Mutations at the interface of a nanobody with dynein light chain

The starting design is a 113-residue nanobody that sits across helices and strands of dynein light chain from Dendroctonus ponderosae. All structures and outcomes described here are computational predictions, and none has been tested experimentally.

Target sequence: MESEKPFNPEKVDKILEEVMQEVMENLQYDPEKCAATAKYASTQIRSKVKQLEFDRYKVVCIVTIGEKNSQDVYATCRFLWDPEKDRYSFYSLENTHVYAIALCFGLYYE

Starting design: QVQLVESGGGLVQPGRSLRLSCAASGYTIKNFLKAWYRQAPGKQRELVASIIILDTTDYADSVKGRFTISRDNGKNTVYLQMNSLKPEDTAVYYCNVQGDRYWGQGTQVTVSS

Here is the predicted structure of the unmutated complex.
Amino acid sequence: MESEKPFNPEKVDKILEEVMQEVMENLQYDPEKCAATAKYASTQIRSKVKQLEFDRYKVVCIVTIGEKNSQDVYATCRFLWDPEKDRYSFYSLENTHVYAIALCFGLYYE
Amino acid sequence: QVQLVESGGGLVQPGRSLRLSCAASGYTIKNFLKAWYRQAPGKQRELVASIIILDTTDYADSVKGRFTISRDNGKNTVYLQMNSLKPEDTAVYYCNVQGDRYWGQGTQVTVSS
């Protein structure tokens, strides 16, 4: 994917959706497995976003996976709160057992 | 082309209620951050309410207990129920999806006797 030079958040949205739907399929809660899955997903998202070769952007990707009954989830979500400031893509989903939140920031540099 | 279209604004007396709707087209908003903002004349746009996964919501202090954000994924729509309206709630209300990306045109809410 080499034709898109300015940051294109809609393309990043699709990458988040694709990766997160794949890794969440049939995922059950297990702390070690969920942590490994989150690390894998964030790495895949970052790699796929970097392949888009947006000019002058650094990419930061964060993936959180947790058990649906955990209150720690809600504390994590609040810092994503300032939608006016950064170029980013956000994606969230759940299955029967777990939820996930994925965030990818494009940080412009000169 | 992504469009967010607000509706449900109007002129109401203090103490009454309004329900704003924001219908999205060209973009499925189910998995994304959804919010309502408002802007009164001469003031900066401020966040009113937001909703994410598991119906996790957050509200401005000035509207807590009176306003409720919700969504209907089947209709690709986000709502703002505004109860016990005050003159201070008078503003243009904007639907927002994915932070700085998608904004509606705004709908006027005027609360006055």

Numbering is sequential along each chain and follows no antibody scheme. In the binder's CDR1, N31 pairs backbone to backbone with target S92, while F32 and L33 rest on target Y91 and F90. CDR2 supplies largely hydrophobic contacts, and CDR3 forms salt bridges with target D13 and R87. Each round mutates the working design, meaning the best so far, and is compared with it.

In round 1, the I52M/I53L/L54M/D58E substitutions greatly reduce predicted affinity. The original CDR2 residues cover target C77, F90, L93, Y99 and I101 and pair with target R78. The variant cannot be placed reliably. Since hydrophobicity and charge are preserved, side-chain shape may matter here.

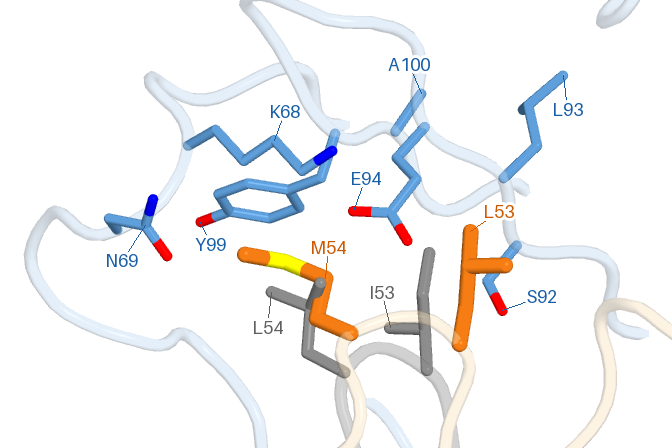
Binder I53L/L54M near target S92, L93 and Y99, with old side chains gray, new ones orange and target residues blue. These views use one predicted model apiece and draw its polar contacts as dashes; the text goes by what most predictions agree on, which may be fewer bonds.

Round 2 tests S50N/T56P/G99H, which impairs predicted binding. Of these binder residues, only T56 makes substantial contact beforehand, against target Y74. Proline or the loss of glycine could restrict the loops, but the new pose is too uncertain to tell.

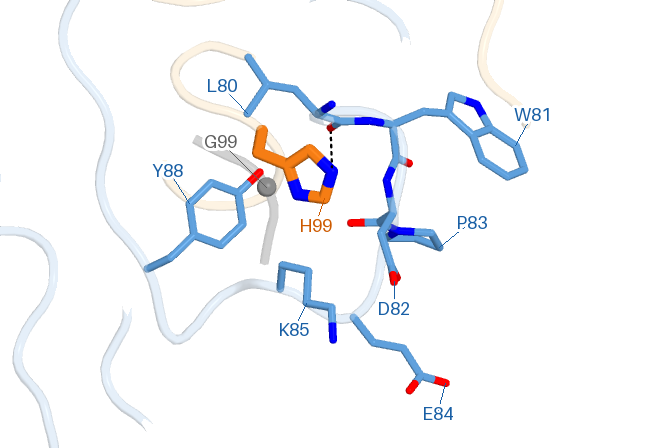
Binder G99H near target W81, P83 and Y88.

Round 3, S50W/I52R/G99I, is a large predicted regression from the working design. Binder I52 lies against target C77 and F90, a nonpolar patch that probably suits arginine poorly. The other mutations add bulk, and no dependable pose emerges to separate their effects.

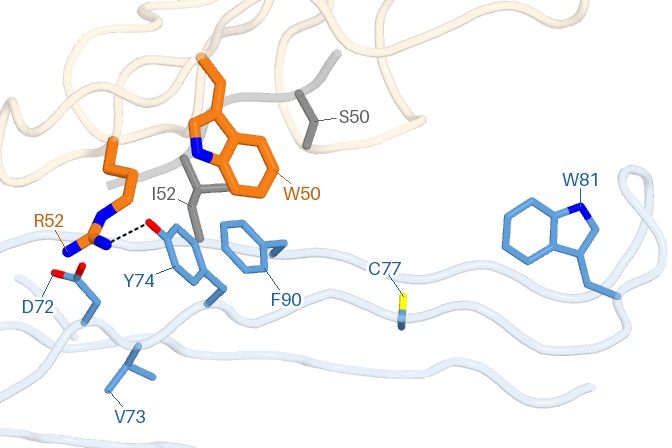
Binder I52R/S50W near target C77, W81 and F90.

In round 4, Y27M/N31D/I52P/Y102F pushes predicted binding sharply downward, leaving the binder's position unresolved. Its two tyrosines hydrogen-bond to target D13 and E10, which the replacement side chains cannot do. The set also puts a charge where binder N31 meets target S92, and a proline in CDR2.

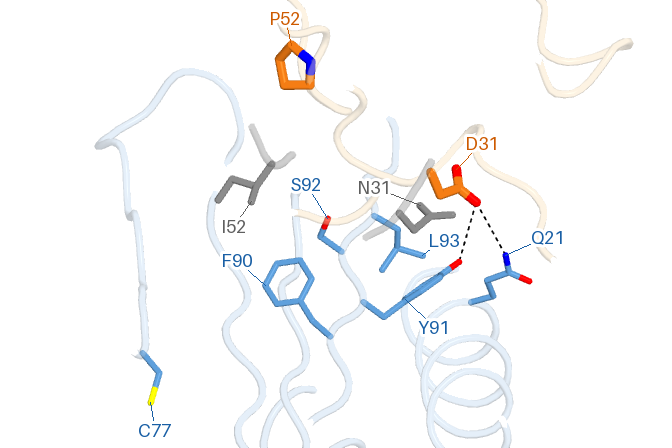
Binder N31D/I52P near target C77, F90, Y91 and S92.

With Y27W/F32R/S50N/D58S in round 5, the binder's hold is predicted to tighten. Binder R32 keeps phenylalanine's contact with target Y91 and adds a salt bridge to target E17. Binder position 50, previously without a stable partner, bonds to the backbone of target C77 and joins binder S58 and A60 against target W81. These gains apparently outweigh losing the salt bridge to target R78 and the tyrosine's hydrogen bond to target D13. All four mutations carry forward.

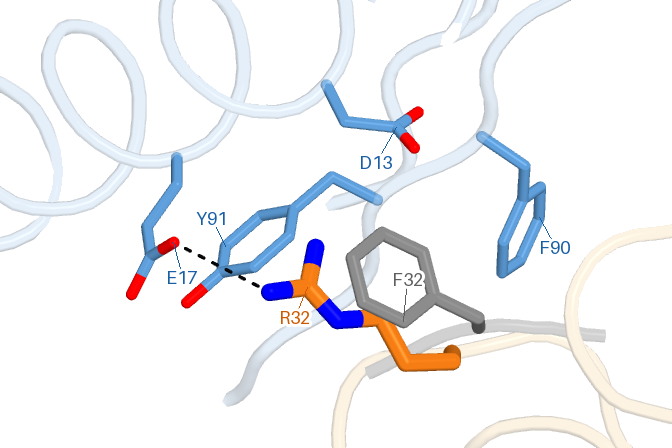
Binder F32R near target D13, E17, F90 and Y91.

In round 6, the N50K/I52P/I53P/R101D substitutions strongly reduce modelled affinity and yield no trustworthy pose. Binder R101 pairs with target D13, so aspartate would be expected to turn attraction into repulsion. Consecutive prolines may also distort the CDR2 segment covering target F90 and I101.

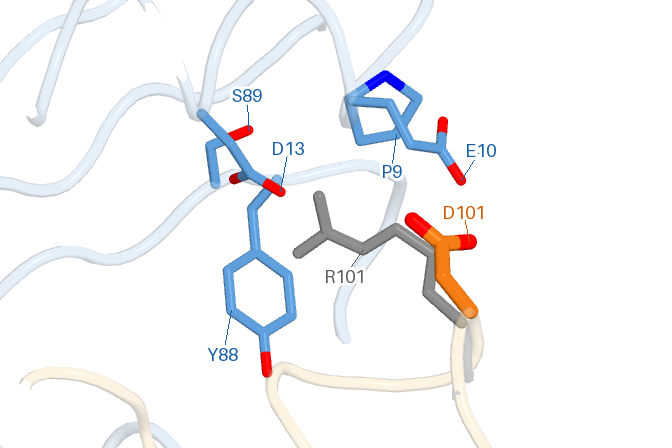
Binder R101D, laid onto the earlier design's pose, near target P9, E10 and D13.

Round 7 tests W27Y/I53V/T56I, which improves predicted binding. Restored binder Y27 hydrogen-bonds to target D13, which tryptophan only grazed. Binder V53 trades target Y99 for L93, and binder I56 keeps threonine's contacts with target V73, Y74 and C77, perhaps matching their nonpolar character better. Binder R32 also switches its salt bridge from target E17 to D13 and bonds to the backbone of target F90. The set enters the working design, with no single mutation isolated as the cause.

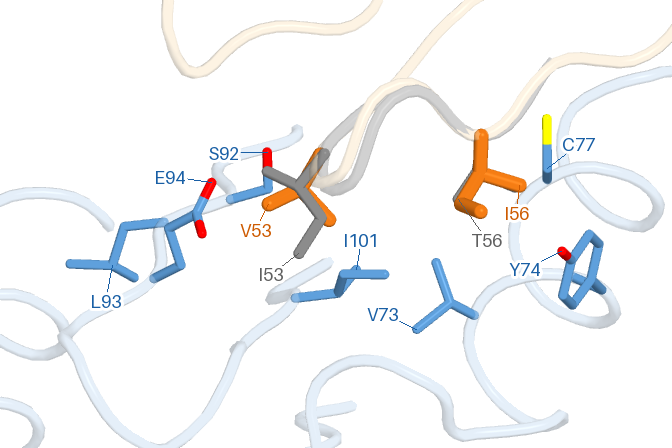
Binder I53V/T56I near target V73, Y74, C77, L93 and I101.

Round 8, N31H/V53Y/S58I/D100E, falls far below the working design in predicted binding. Binder H31 retains the backbone pairing with target S92, although another bond to that residue gives way to one with target Y91. Binder Y53 leaves target L93 and I101 for E94 and Y99. Binder I58 adds target R78 to its W81 contact, and binder E100 meets target D86, whereas aspartate only brushed target K85. Lost hydrophobic packing and adjacent acids may contribute, but the contacts do not clearly explain so large a drop.

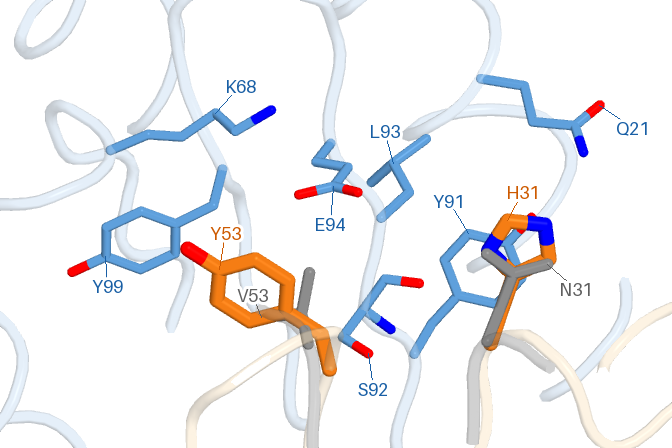
Binder N31H/V53Y near target Y91, S92, E94 and Y99.

In round 9, Y27D/I52D/Y59S drives computed binding steeply down, with no reliable placement. One aspartate replaces the tyrosine bonded to acidic target D13, and the other replaces the isoleucine on target C77 and F90. Repulsion and the cost of burying a charge are plausible causes.

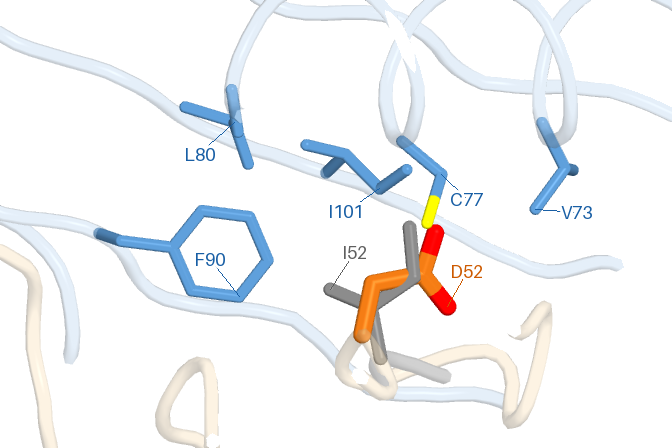
Binder I52D, laid onto the earlier design's pose, near target C77, L80 and F90.

With Y27Q/N31S/L33V/Y102F in round 10, the modelled hold loosens greatly and the pose becomes uncertain. Shorter side chains may fail to reach target D13, Y91, L80 and F90, while phenylalanine lacks the hydroxyl with which binder Y102 can bond to target E10.

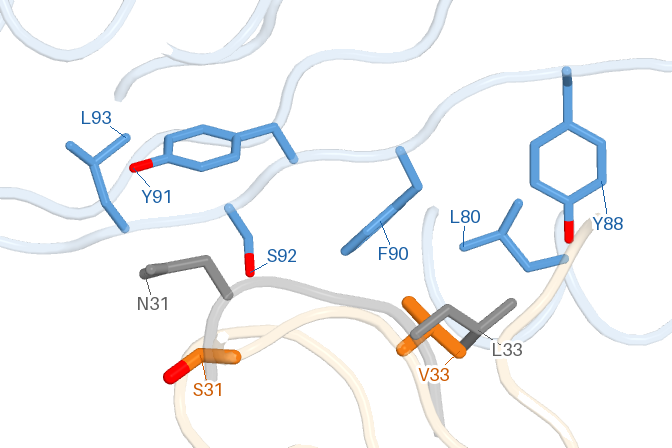
Binder N31S/L33V, laid onto the earlier design's pose, near target L80, F90 and S92.

In round 11, the L54G/S58I substitutions enhance predicted affinity, and both are retained. Binder I58 spans target Y74, C77 and W81, where serine reached only W81. Binder G54 gives up leucine's packing against target K68, E94 and Y99 for a backbone hydrogen bond to K68. Nearby, binder I52 takes over target I101 from binder V53 and reaches target Y99, to which the V53 backbone now bonds. Glycine may let the loop settle closer. S58I also appears in the unfavorable round 8 set, so it does not ensure a gain.

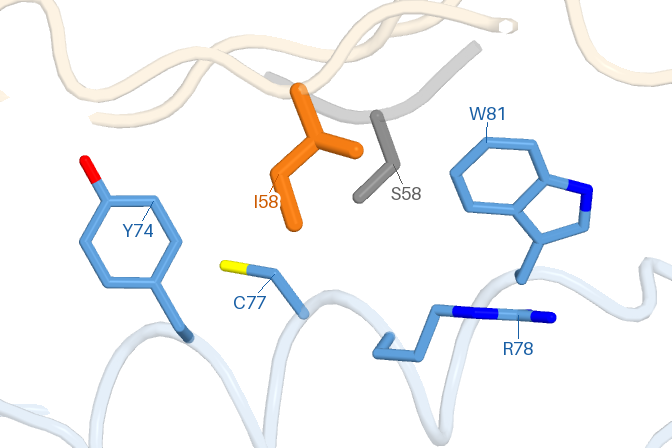
Binder S58I near target Y74, C77, R78 and W81.

Round 12 tests I52Y/Y59L/Q98L/R101H, which severely impairs predicted binding and leaves no credible pose. Leucine cannot reproduce the bond from binder Q98 to the backbone of target F90, and histidine is a poor substitute in the salt bridge with target D13. Tyrosine may also crowd the site between target F90, Y99 and I101.

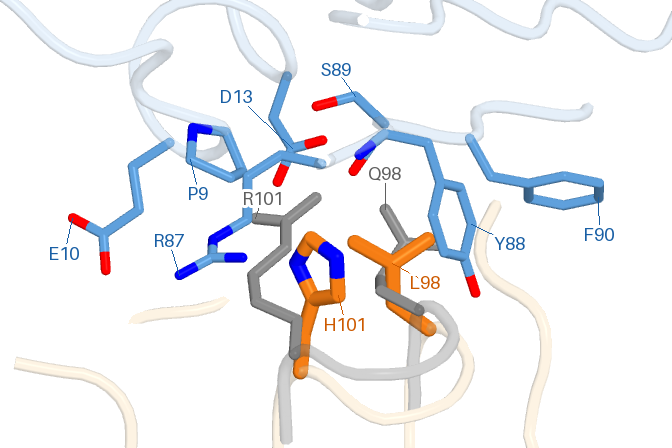
Binder R101H/Q98L near target P9, D13, Y88 and F90.

Round 13, R32E/G54Y, marks a large decline in expected affinity. Glutamate reverses the charge facing target D13, and tyrosine adds bulk where the binder backbone bonds to target K68. Either could be responsible, and the variant's own contacts remain undetermined.

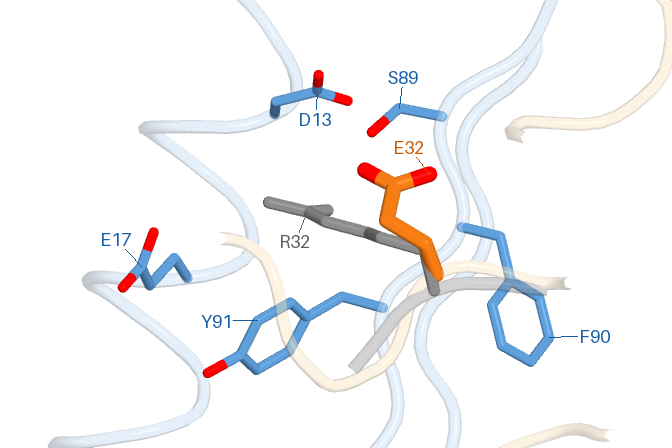
Binder R32E, laid onto the earlier design's pose, near target D13, E17 and Y91.

In round 14, N31I/G54L/I58V sends predicted binding far lower, without a well-defined pose. Isoleucine lacks the amide that binder N31 offers the backbone of target S92, and valine has less reach across target Y74, C77 and W81. Earlier working designs tolerate binder L54, so its return is unlikely to explain everything.

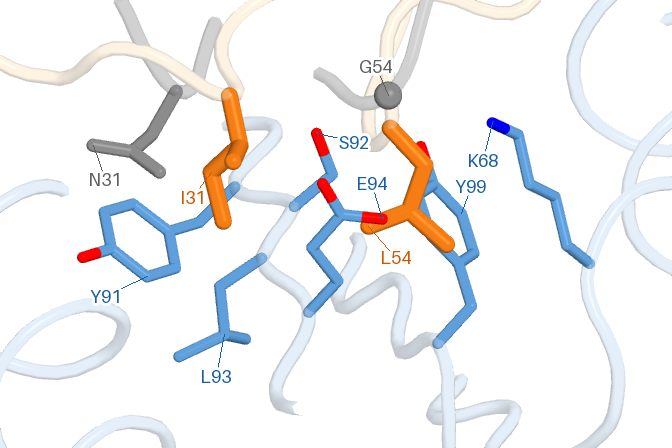
Binder N31I/G54L, laid onto the earlier design's pose, near target K68, S92 and Y99.

With Y27F/N31T/I52N/R101M in round 15, the hold is predicted to weaken greatly, and placement is again doubtful. The set removes a hydroxyl and a positive charge that engage target D13, alters the residue paired with target S92, and makes a hydrophobic contact with target F90 polar. Any of these may contribute.

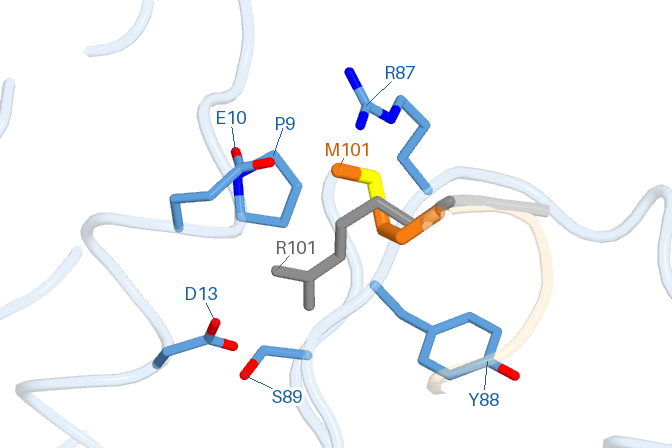
Binder R101M, laid onto the earlier design's pose, near target P9, D13 and Y88.

In round 16, the L33G/Y59I substitutions sharply reduce computed affinity and give no convincing pose. Binder L33 rests against target L80 and F90, whereas binder Y59 only skims target W81. A cavity left by the leucine is the likelier explanation, although neither mutation is tested alone.

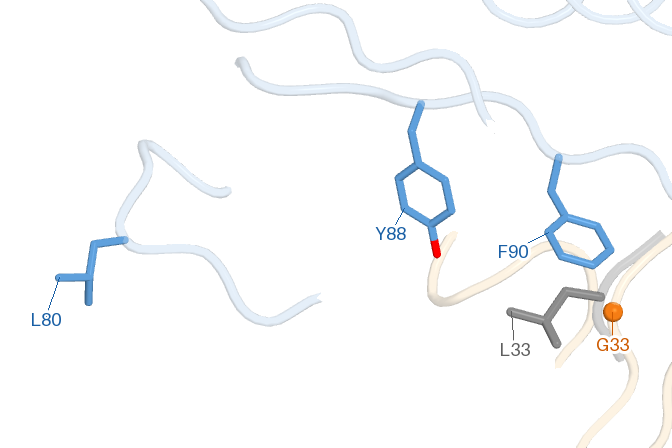
Binder L33G near target L80, Y88 and F90.

The best design overall comes from round 11 and differs from the start by F32R/S50N/I53V/L54G/T56I/D58I. Its predicted binding is far better than that of the starting design, and its interface is modelled with moderate confidence.

Final design: QVQLVESGGGLVQPGRSLRLSCAASGYTIKNRLKAWYRQAPGKQRELVANIIVGDITIYADSVKGRFTISRDNGKNTVYLQMNSLKPEDTAVYYCNVQGDRYWGQGTQVTVSS

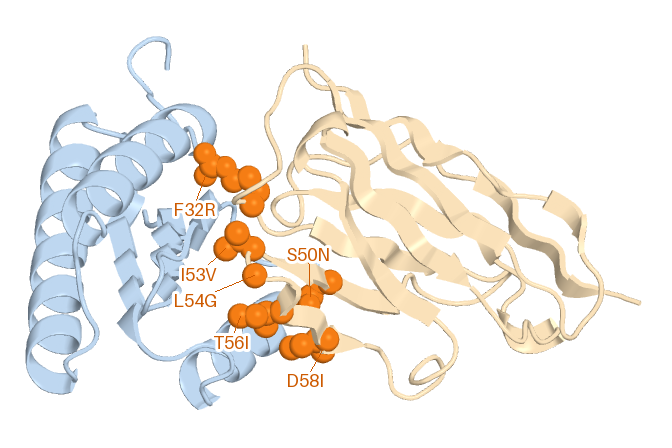
The final complex, with the target pale blue, the binder pale orange and side chains that differ from the start as orange spheres.

Against this target, the predictions favor hydrogen-bond donors and positive charges facing the acidic helix: binder Y27, R32 and R101 at target D13, and binder Y102 at target E10. Along the target strand, they favor the amides of binder N31 and Q98, which bond to the backbone of target S92 and F90.

They also favor moderately sized aliphatic residues at binder positions 33, 52, 53, 56 and 58, covering the target surface from V73 and W81 to F90, Y99 and I101. Glycine suits binder position 54, and binder framework residues Y37, L47, A60 and W103 extend the interface over target W81 and P83. The predictions disfavor sets that place acids opposite target D13, replace binder N31, shorten binder L33, introduce prolines into CDR2, or put polar or bulky residues at binder position 52. Because every round combines mutations, these preferences for individual positions remain inferences.